Study Guide: A Nanobody Against a Tyrosine-Type Recombinase

The target is a tyrosine-type recombinase/integrase from Iocasia fonsfrigidae, possibly a single domain of the full protein. Enzymes of this family cut and rejoin DNA by means of a catalytic tyrosine.

Target sequence: MFCVNKKLGLRYYSLNEIKKVIQITQNLKHKTILVFIYSSGLRVSEVVKIKMNHIDIERKMLRVPQGKGKKDRYTILSDTALLYLRAYRSKYKIYEWLFPGRGEKHLSVRSVQKIFKKAVSKGI

The site lies mostly on helices. One stretch runs from Asp79 to Lys91 and offers Leu83, Tyr84, Arg86, Ala87 and Ser90; another part includes Gln23, Ile24 and Lys31. Thr25 and Gln26 come from a loop and Lys60 from a strand. The surface is therefore mixed: greasy patches sit among several positive charges, with Asp79 as a negative one.

The binder is a nanobody, numbered sequentially along the chain shown, not by an antibody scheme.

Starting binder: QVQLQESGGGLVQAGGSLRLSCAVSGITFSTYEMYWYRQAPGKQRELVAIIDTRSLTLYADSAKGRFTISRDNTKNTVYLQMDNLKPEDTAVYYCNAQRGRAEYWGQGTQVTVSS

Structure prediction before any mutation:
């Protein structure tokens, strides 16, 4: 069971539902985000804050910073996630945030939630 | 004129093998990363494999261990060897060439795996 922030009208999505959203998503940036969430069990609030220096491609590991004074957690990146990361990096310039929003900011949690909402409206 | 021409698709029984080829003209092939995508009915294109300019390869989980991407820079051709095929591999397979903002697509070749 995968949870996207409870306070903002969040729906819980099963792993099978997430796979279906990935399968109908065409936009490479959006698909890469979803693949990261699926393969690594990330919260939406975590995926939007990924930077390139959080990723160890050789070890297939992702460091997820937990905040001030807290110990970072680490998770594994699947081969599919690394494959999409390579395709994504080939097409998009990466500065600070792996998934940029407007300006110099990371993508918003709401933007990711809209990807799921759009897929649900198409009957997944 | 840049052209990517896939070939080698067809109908095969589950457990069988196919070798896809993509002949490329109109670019300096050796400087491009080459990609294989596939699109099953009712789904969007999904990435299957990448081979970079130094022949480093990456595969989707669904392809790893069964599919092999390779390139021959003397023939300007990229290949996808597909072994132990399954009905879920049924799709149109596309090759794609990319260098920075330059991106080119082939027309696709149908692969059908019967049970």
């Amino acid at each position: 069971m995968f949870c996207v922030n409870k306070k903002l009208g969040l729906r819980y999505y099963s792993l099978n539902e997430i796979k279906k959203v990935i399968q109908i998503t065409q936009n490479l940036k959006h698909k890469t985000i979803l693949v990261f969430i699926y393969s690594s069990g990330l919260r939406v609030s975590e995926v939007v804050k990924i930077k390139m220096n959080h990723i160890d491609i050789e070890r297939k590991m992702l460091r997820v910073p937990q905040g001030k004074g807290k110990k970072d957690r680490y998770t594994i990146l699947s081969d599919t996630a690394l494959l999409y990361l390579r395709a994504y990096r080939s097409k998009y310039k990466i500065y600070e945030w792996l998934f940029p929003g407007r300006g110099e900011k990371h993508l918003s949690v709401r933007s990711v939630q809209k990807i799921f909402k759009k897929a649900v409206s198409k009957g997944i | 004129q840049v052209q990517l021409q896939e070939s080698g698709g067809g109908l095969v029984q589950a457990g069988g093998s196919l070798r896809l080829s993509c002949a490329v003209s109109g670019i300096t092939f050796s400087t491009y990363e080459m990609y294989w995508y596939r699109q099953a009915p009712g789904k969007q294109r999904e990435l299957v494999a990448i081979i970079d300019t130094r022949s480093l390869t990456l595969y989707a989980d669904s392809a790893k261990g069964r599919f092999t991407i390779s390139r021959d820079n003397t023939k300007n051709t990229v290949y996808l060897q597909m072994d132990n095929l399954k009905p879920e591999d049924t799709a149109v397979y596309y090759c794609n060439a990319q260098r920075g903002r330059a991106e080119y697509w082939g027309q696709g070749t149908q692969v059908t795996v019967s049970s």

Its framework residues Lys43, Gln44, Arg45, Leu47, Asp61 and Lys64 meet the target alongside its three binding loops (CDR1, CDR2 and CDR3). Every structure and every binding outcome below comes from a computer model; none was measured in a laboratory. Each variant is compared with the best design so far, called the reference, which at first is the starting binder.

1. If we introduce Glu33→Asp, does predicted binding go down? Glu33 is in CDR1, where it forms a salt bridge with the target's Arg86 and a hydrogen bond to its Ser90.
Prediction: Yes, it drops, and by a large margin; the reference stays. The model gives no dependable placement for Asp33, so its contacts can't be read. Asp keeps the negative charge but is one carbon shorter, so it probably reaches Arg86 and Ser90 less well.

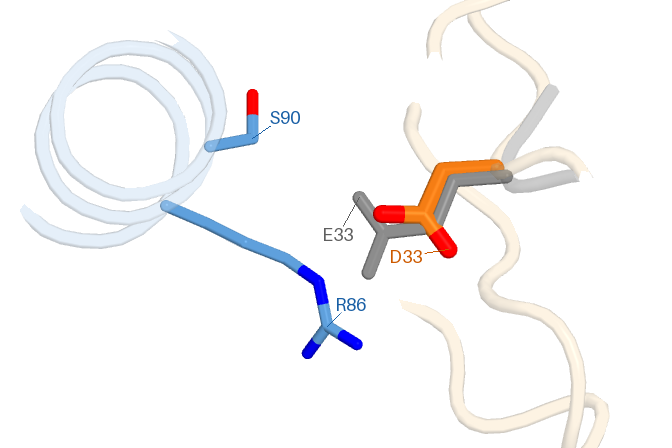
Glu33→Asp in close-up, with the old side chain gray, the new one orange, and the target's Arg86 and Ser90 blue. Throughout, dashed lines are the polar contacts of just the one model drawn; some don't hold up in repeat predictions, and the text doesn't count them.

2. How does Met34→Leu look for binding? Met34 is next to Glu33 in CDR1 but has no lasting contact with the target.
Prediction: Poor; modelled binding deteriorates, and the reference is kept. Leu34 doesn't meet the target either. Elsewhere, the binder's Gln44 now packs against Gln23 and its Asp52 against Arg86, so the contacts don't account for the loss. The two side chains differ in shape, and the effect may come through packing inside the nanobody.

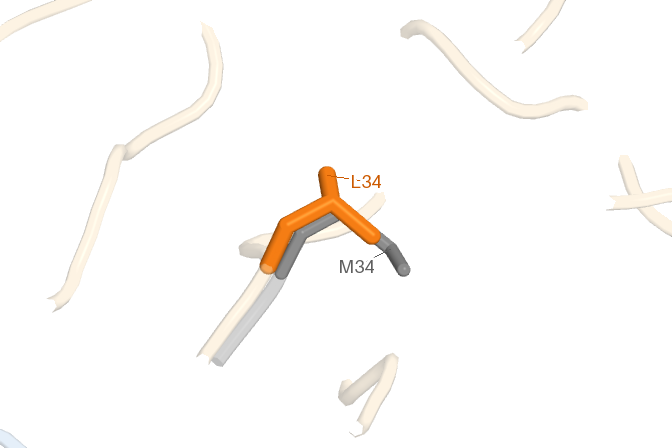
Met34→Leu in close-up, with no target residue near enough to be drawn.

3. Could you check whether Ile50→Trp together with Tyr59→His gives the target a stronger partner than the reference? Both are in CDR2. Ile50 packs against the target's Leu83, Arg86 and Ala87, while Tyr59 only grazes Asp79, Thr80 and Leu83.
Prediction: No, a much weaker one, so the reference is unchanged. Neither new residue has a placement that can be trusted. Trp is far bulkier than Ile and may not fit the same space, but the pair was tried together, so the blame can't be divided.

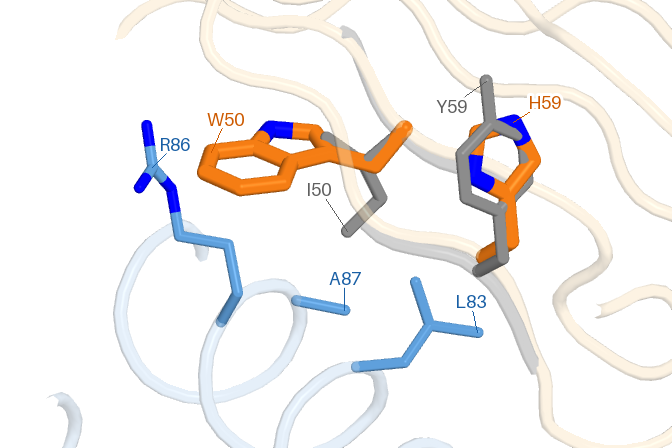
Ile50→Trp and Tyr59→His laid onto the earlier design's pose, with the target's Leu83, Arg86 and Ala87.

4. Is the Gln98→Leu variant a stronger binder than the reference? Gln98 is in CDR3 and rests against the target's Ser90.
Prediction: No, it is computed to be far weaker, and the reference carries on. The position of Leu98 is too uncertain to describe. A likely reason is polarity: Gln suits a neighborhood containing Ser90 and the charged Lys91, whereas Leu offers only a greasy surface.

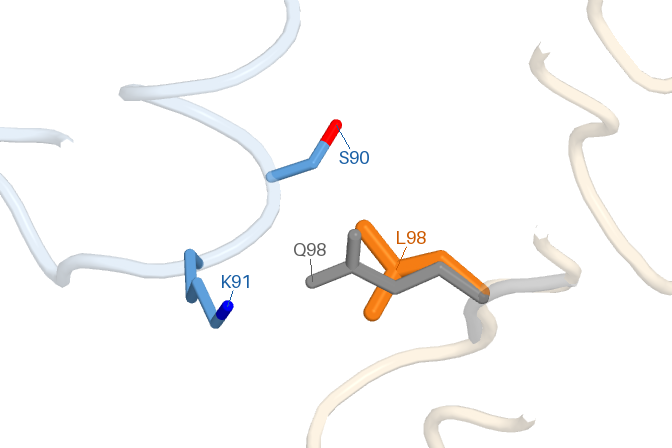
Gln98→Leu laid onto the earlier design's pose, with the target's Ser90 and Lys91.

5. Identify the impact of Glu33→Gln plus Leu56→Ile on the binding strength of this binder. Glu33 again starts with its salt bridge to Arg86 and hydrogen bond to Ser90. Leu56, in CDR2, comes only marginally near Arg86.
Prediction: Binding strength decreases sharply, and the reference stands. The model can't place either new side chain reliably. Gln is about as long as Glu but uncharged, so it can't form the salt bridge; that may explain much of the loss, although Leu56→Ile could also contribute.

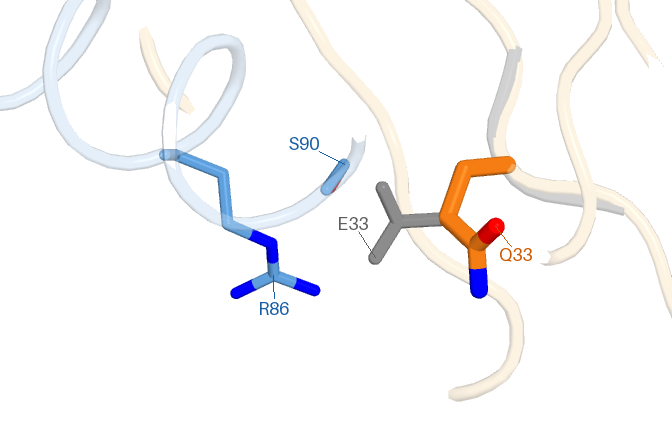
Glu33→Gln laid onto the earlier design's pose, with the target's Arg86 and Ser90.

6. If we introduce Tyr59→Ser, does predicted binding go down? This CDR2 tyrosine makes only light contact with the target's Asp79, Thr80 and Leu83.
Prediction: Yes, it drops, and the reference is retained. Ser59 stays lightly in touch with the same three residues. Gln44 now packs on Gln23, Asp52 on Arg86 and Leu58 on Leu82, but Glu33 gives up its hydrogen bond to Ser90. That lost bond, along with the missing bulk of the aromatic ring, may outweigh the gains.

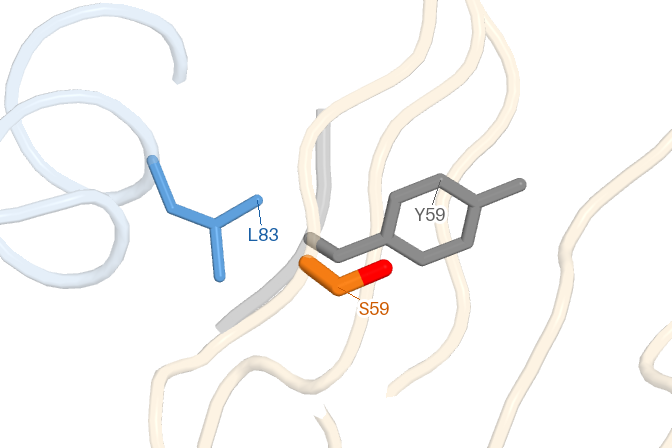
Tyr59→Ser in close-up, with the target's Leu83.

7. How does the pair Leu58→Phe and Tyr59→His look for binding? Leu58, in CDR2, packs against the target's Leu83 and Arg86; its neighbor Tyr59 has only the light contacts already described.
Prediction: Poor; modelled binding deteriorates, and the reference does not change. No trustworthy pose emerges for either residue. Phe is still greasy but larger than Leu, so crowding is possible. The changes arrive together, so neither can be singled out.

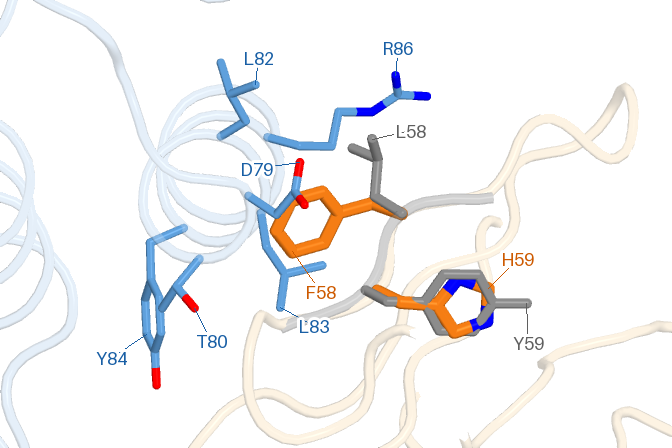
Leu58→Phe and Tyr59→His laid onto the earlier design's pose, with target residues Asp79, Thr80, Leu82, Leu83, Tyr84 and Arg86.

8. Could you check whether Glu33→Asp combined with Asp52→Ser gives the target a stronger partner than the reference? Glu33 and Asp52, from CDR1 and CDR2, each form a salt bridge with the target's Arg86, and Glu33 also bonds to Ser90.
Prediction: No, a much weaker one; the reference remains. The new contacts can't be resolved. Ser carries no charge, so one partner for Arg86 is gone. Yet Glu33→Asp alone was already predicted to be very costly, so the share due to Asp52→Ser stays unknown.

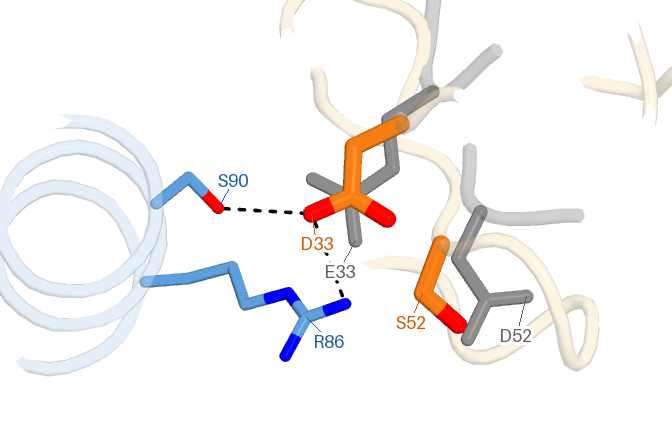
Glu33→Asp and Asp52→Ser in close-up, with the target's Arg86 and Ser90.

9. Is the variant with Tyr35→Ala and Gly100→Asp a stronger binder than the reference? Tyr35, in CDR1, packs on the target's Ala87 and hydrogen-bonds to Ser90. Gly100, in CDR3, is only just within reach of Ser90.
Prediction: No, it is computed to be far weaker, so the reference holds its place. The model is unsure where both new residues go. Ala lacks the aromatic ring and the hydroxyl group of Tyr, which plausibly hurts, but the part played by Asp100 can't be separated.

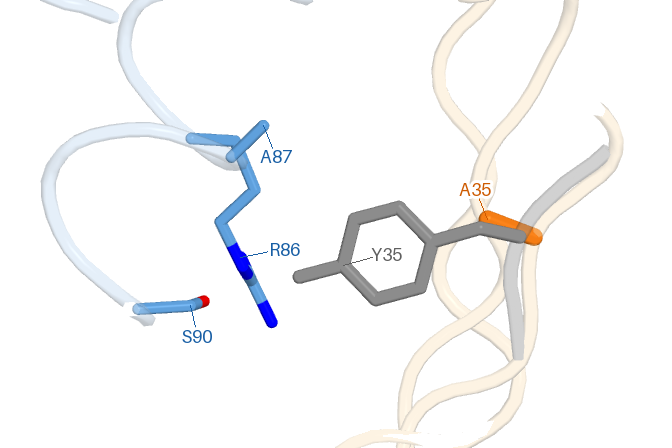
Tyr35→Ala laid onto the earlier design's pose, with the target's Arg86, Ala87 and Ser90.

10. Identify the impact of Gly100→Tyr on the binding strength of this binder. Gly100 has no side chain and lies at the edge of the CDR3 contact, lightly touching the target's Ser90.
Prediction: Binding strength increases, and this variant becomes the new reference. Tyr100 lightly touches both Ser90 and Lys93, while Ile50 no longer packs on Ala87. The probable benefit is size: a large side chain can reach target surface that Gly leaves uncovered.

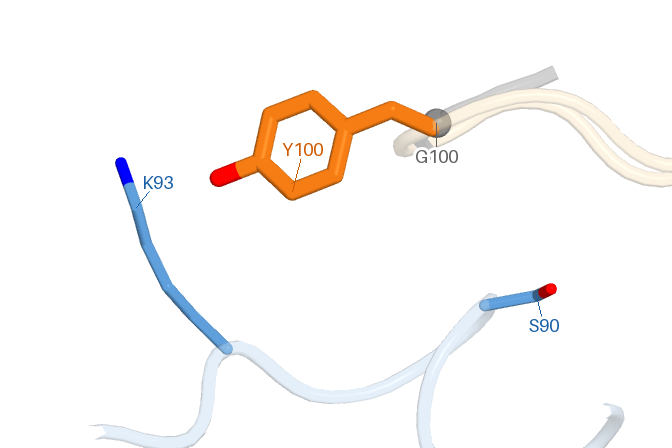
Gly100→Tyr in close-up, with the target's Ser90 and Lys93.

11. If we introduce Ile50→Val into the Tyr100 reference, does predicted binding go down? Ile50 now packs against the target's Leu83 and Arg86.
Prediction: Yes, it drops a long way, and the Tyr100 design stays as the reference. Val50 still packs on the same two residues. Around it, Glu33 swaps its hydrogen bond with Ser90 for packing on Arg86, and Tyr35 gains a hydrogen bond to the backbone of Arg86. Gln44 loses its backbone pairing with Gln23 but bonds to Gln26, and Lys43 leaves Gln23. Such a mixed exchange doesn't clearly explain so large a loss.

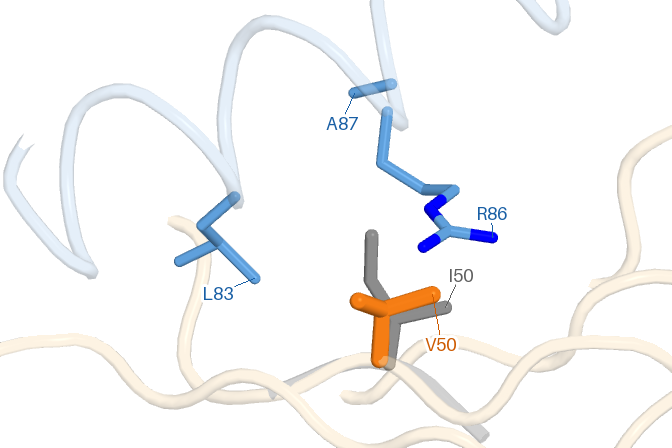
Ile50→Val in close-up, with the target's Leu83, Arg86 and Ala87.

12. How does Ser55→Gly look for binding? Ser55 belongs to CDR2 and has no settled contact with the target.
Prediction: Very poor; modelled binding deteriorates strongly, and the reference is untouched. Gly55 has no reliable pose. Since no direct contact was there to lose, the cause may be indirect: Gly is the most flexible residue and could loosen the loop that presents Ile50 and Leu58.

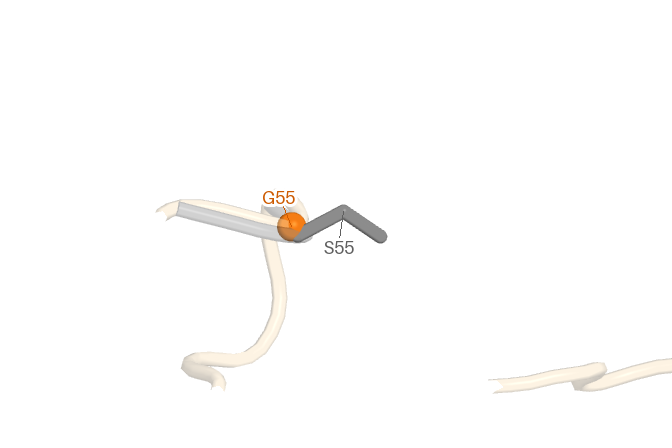
Ser55→Gly laid onto the earlier design's pose, with no target residue near enough to be drawn.

13. Could you check whether Arg101→Ser with Ala102→Glu gives the target a stronger partner than the reference? Both residues are in CDR3, and neither has a steady contact with the target.
Prediction: No, a weaker one, and the reference is kept. The nanobody now docks differently. Ser101 hydrogen-bonds to the target's Asn16 through both its backbone and its side chain, while Glu102 still finds no steady partner. Removing a positive charge and adding a negative one may have favored the shift, though the two changes can't be told apart.

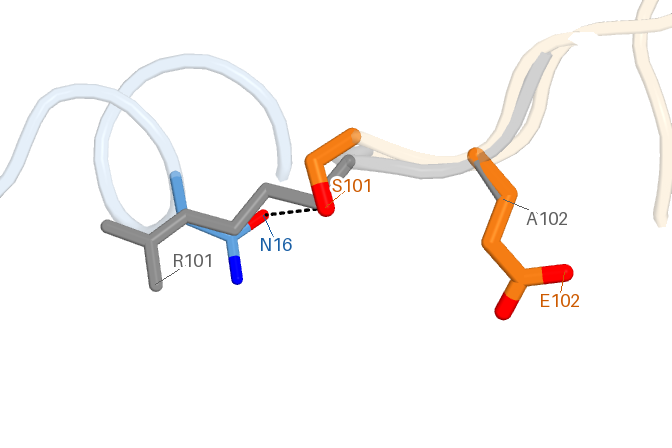
Arg101→Ser and Ala102→Glu, with the old binder laid onto the new pose and the target's Asn16 drawn.

14. Is the variant with Arg54→Asp and Arg101→Ser a stronger binder than the reference? Arg54 is in CDR2 and Arg101 in CDR3; neither arginine holds on to any target residue.
Prediction: No, it is computed to be far weaker, and the reference remains in place. Neither new side chain is positioned with confidence. The contacts offer no explanation, because both arginines were idle at the interface, and the pairing hides which change matters more.

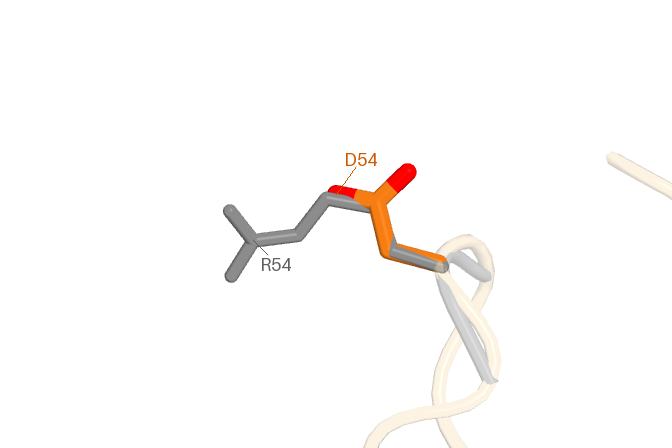
Arg54→Asp laid onto the earlier design's pose, with no target residue near enough to be drawn.

15. Identify the impact of Leu58→Gly on the binding strength of this binder. In the current reference, Leu58 of CDR2 packs against the target's Arg86.
Prediction: Binding strength decreases greatly, so the reference stays. The model settles on no clear pose for the variant. Gly removes the whole greasy side chain, leaving nothing at this position to cover Arg86 or the nearby Leu83, which is a plausible source of the loss.

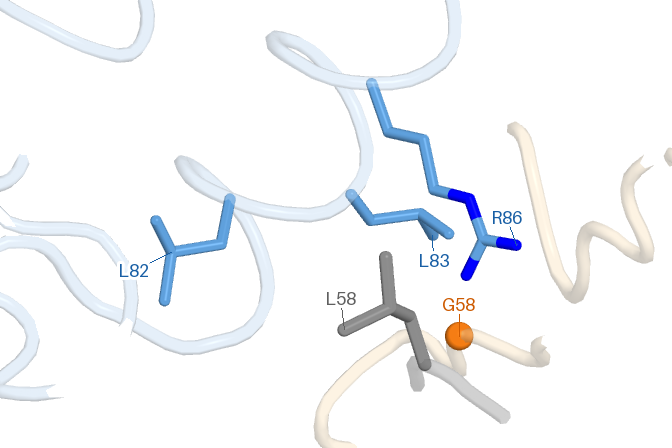
Leu58→Gly in close-up, with the target's Leu82, Leu83 and Arg86.

16. If we introduce Ile50→Thr and Tyr100→Arg together, does predicted binding go down? Ile50 packs on the target's Leu83 and Arg86, and Tyr100 lightly touches Ser90 and Lys93.
Prediction: No, it goes up, and by a large margin; this double variant is the new reference. Thr50 keeps only the packing on Leu83. Arg100 packs on Lys93 although both carry positive charge, which would normally repel. The contacts alone therefore don't explain the gain, and this trial can't say which mutation supplies it.

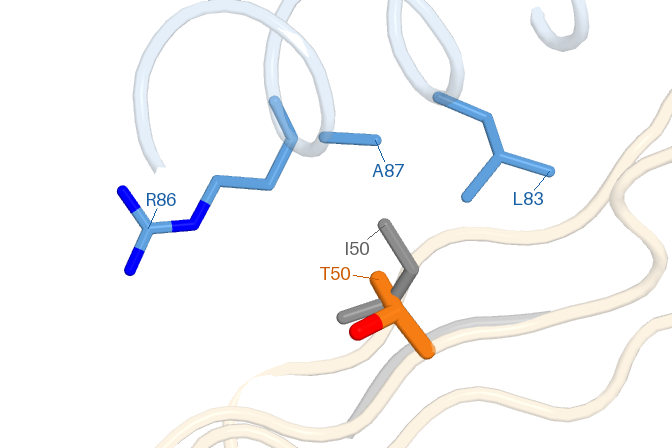
Ile50→Thr in close-up, with the target's Leu83, Arg86 and Ala87.

17. How does Arg100→Tyr look for binding when Thr50 is left in place? Arg100 packs along the target's Lys93, with the two like charges close together.
Prediction: Very poor; modelled binding deteriorates strongly, and the reference keeps Arg100. Tyr100 can't be placed reliably here. The comparison is useful because only position 100 changes: beside Thr50, Arg is strongly preferred to Tyr. Why is less clear, since the nearby like charge should count against Arg.

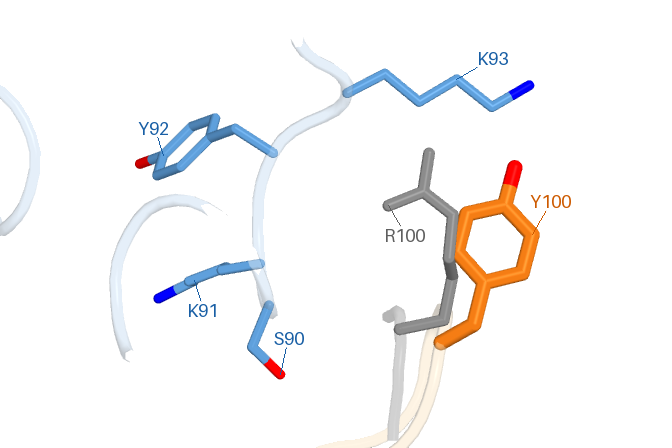
Arg100→Tyr laid onto the earlier design's pose, with the target's Ser90, Lys91, Tyr92 and Lys93.

18. Could you check whether Tyr35→Arg plus Leu58→Met gives the target a stronger partner than the reference? Tyr35 packs on the target's Ala87, and Leu58 packs on Leu83 and Arg86.
Prediction: No, a much weaker one, leaving the reference as it was. Neither replacement has a firm pose. Arg35 would bring a positive charge into the neighborhood of the target's Arg86, a likely source of repulsion. Met58 is still greasy, but its own effect isn't isolated.

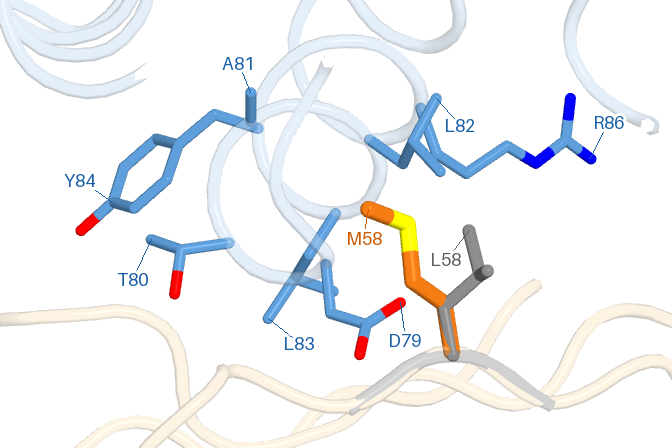
Leu58→Met laid onto the earlier design's pose, with target residues Asp79, Thr80, Ala81, Leu82, Leu83, Tyr84 and Arg86.

19. Is the variant with Leu58→Lys and Arg100→Gly a stronger binder than the reference? Leu58 packs on the target's Leu83 and Arg86, and Arg100 on Lys93.
Prediction: No, it is computed to be far weaker, and the reference is unchanged. The new contacts remain unresolved. Lys58 would set a positive charge near Arg86 in place of a greasy side chain, and Gly100 has no side chain to pack on Lys93. Either could hurt; the trial doesn't separate them.

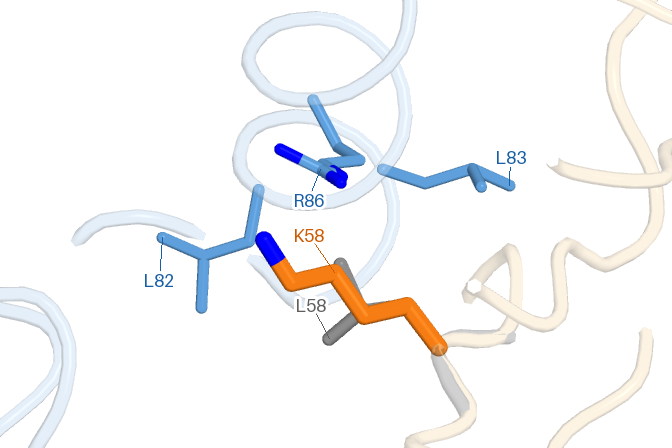
Leu58→Lys laid onto the earlier design's pose, with the target's Leu82, Leu83 and Arg86.

The best design overall is the one from trial 16, which carries Thr50 and Arg100 and is predicted to bind far better than the starting binder.

Final binder: QVQLQESGGGLVQAGGSLRLSCAVSGITFSTYEMYWYRQAPGKQRELVATIDTRSLTLYADSAKGRFTISRDNTKNTVYLQMDNLKPEDTAVYYCNAQRRRAEYWGQGTQVTVSS

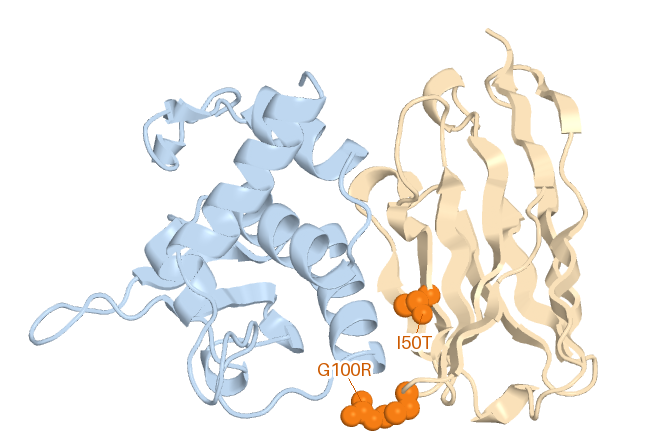
The whole final complex, with the target pale blue, the binder pale orange, and the side chains that differ from the start shown as orange spheres.

What does this target want from a binder? The predictions favor a greasy CDR2 contact over Leu83 and Arg86. Leu58 fills that role: removing its side chain is very costly, and Phe, Met and Lys all appear in weaker variants, though only alongside other mutations. Position 50 is subtler. Thr serves well beside Arg100, but Val, tested with Tyr100, does not, so size alone is no guide. Trp50 fared badly in a pair.

In CDR1, position 33 favors Glu, with both its length and its charge. Shortening it to Asp is costly by itself, and the uncharged Gln falls short in a pair. In the final model Glu33 keeps its hydrogen bond to Ser90, but the salt bridge to Arg86 is no longer seen. Tyr35, packed on Ala87, looks worth keeping, although it was changed only in pairs.

In CDR3, a polar Gln98 suits Ser90 better than Leu does. Position 100 rewards a large side chain: Tyr improves on Gly in the starting design, and Arg is much better than Tyr beside Thr50. Glu103 offers a sensible charge match for Lys91, but was never varied.

The framework also contributes. In the final model Gln44 pairs with Gln23, Arg45 with Lys31, Leu47 with Leu83 and Tyr84, Asp61 with Thr80, and Lys64 with Asp79. None of these was changed, so their importance is inferred from contacts alone.

The predictions advise against a shorter acid at 33, a bare Gly at 58 and a greasy residue at 98. They also urge care at positions that barely meet the target or miss it altogether: changing Met34, Ser55 or Tyr59 alone weakens modelled binding, and so do the pairs that alter Arg101.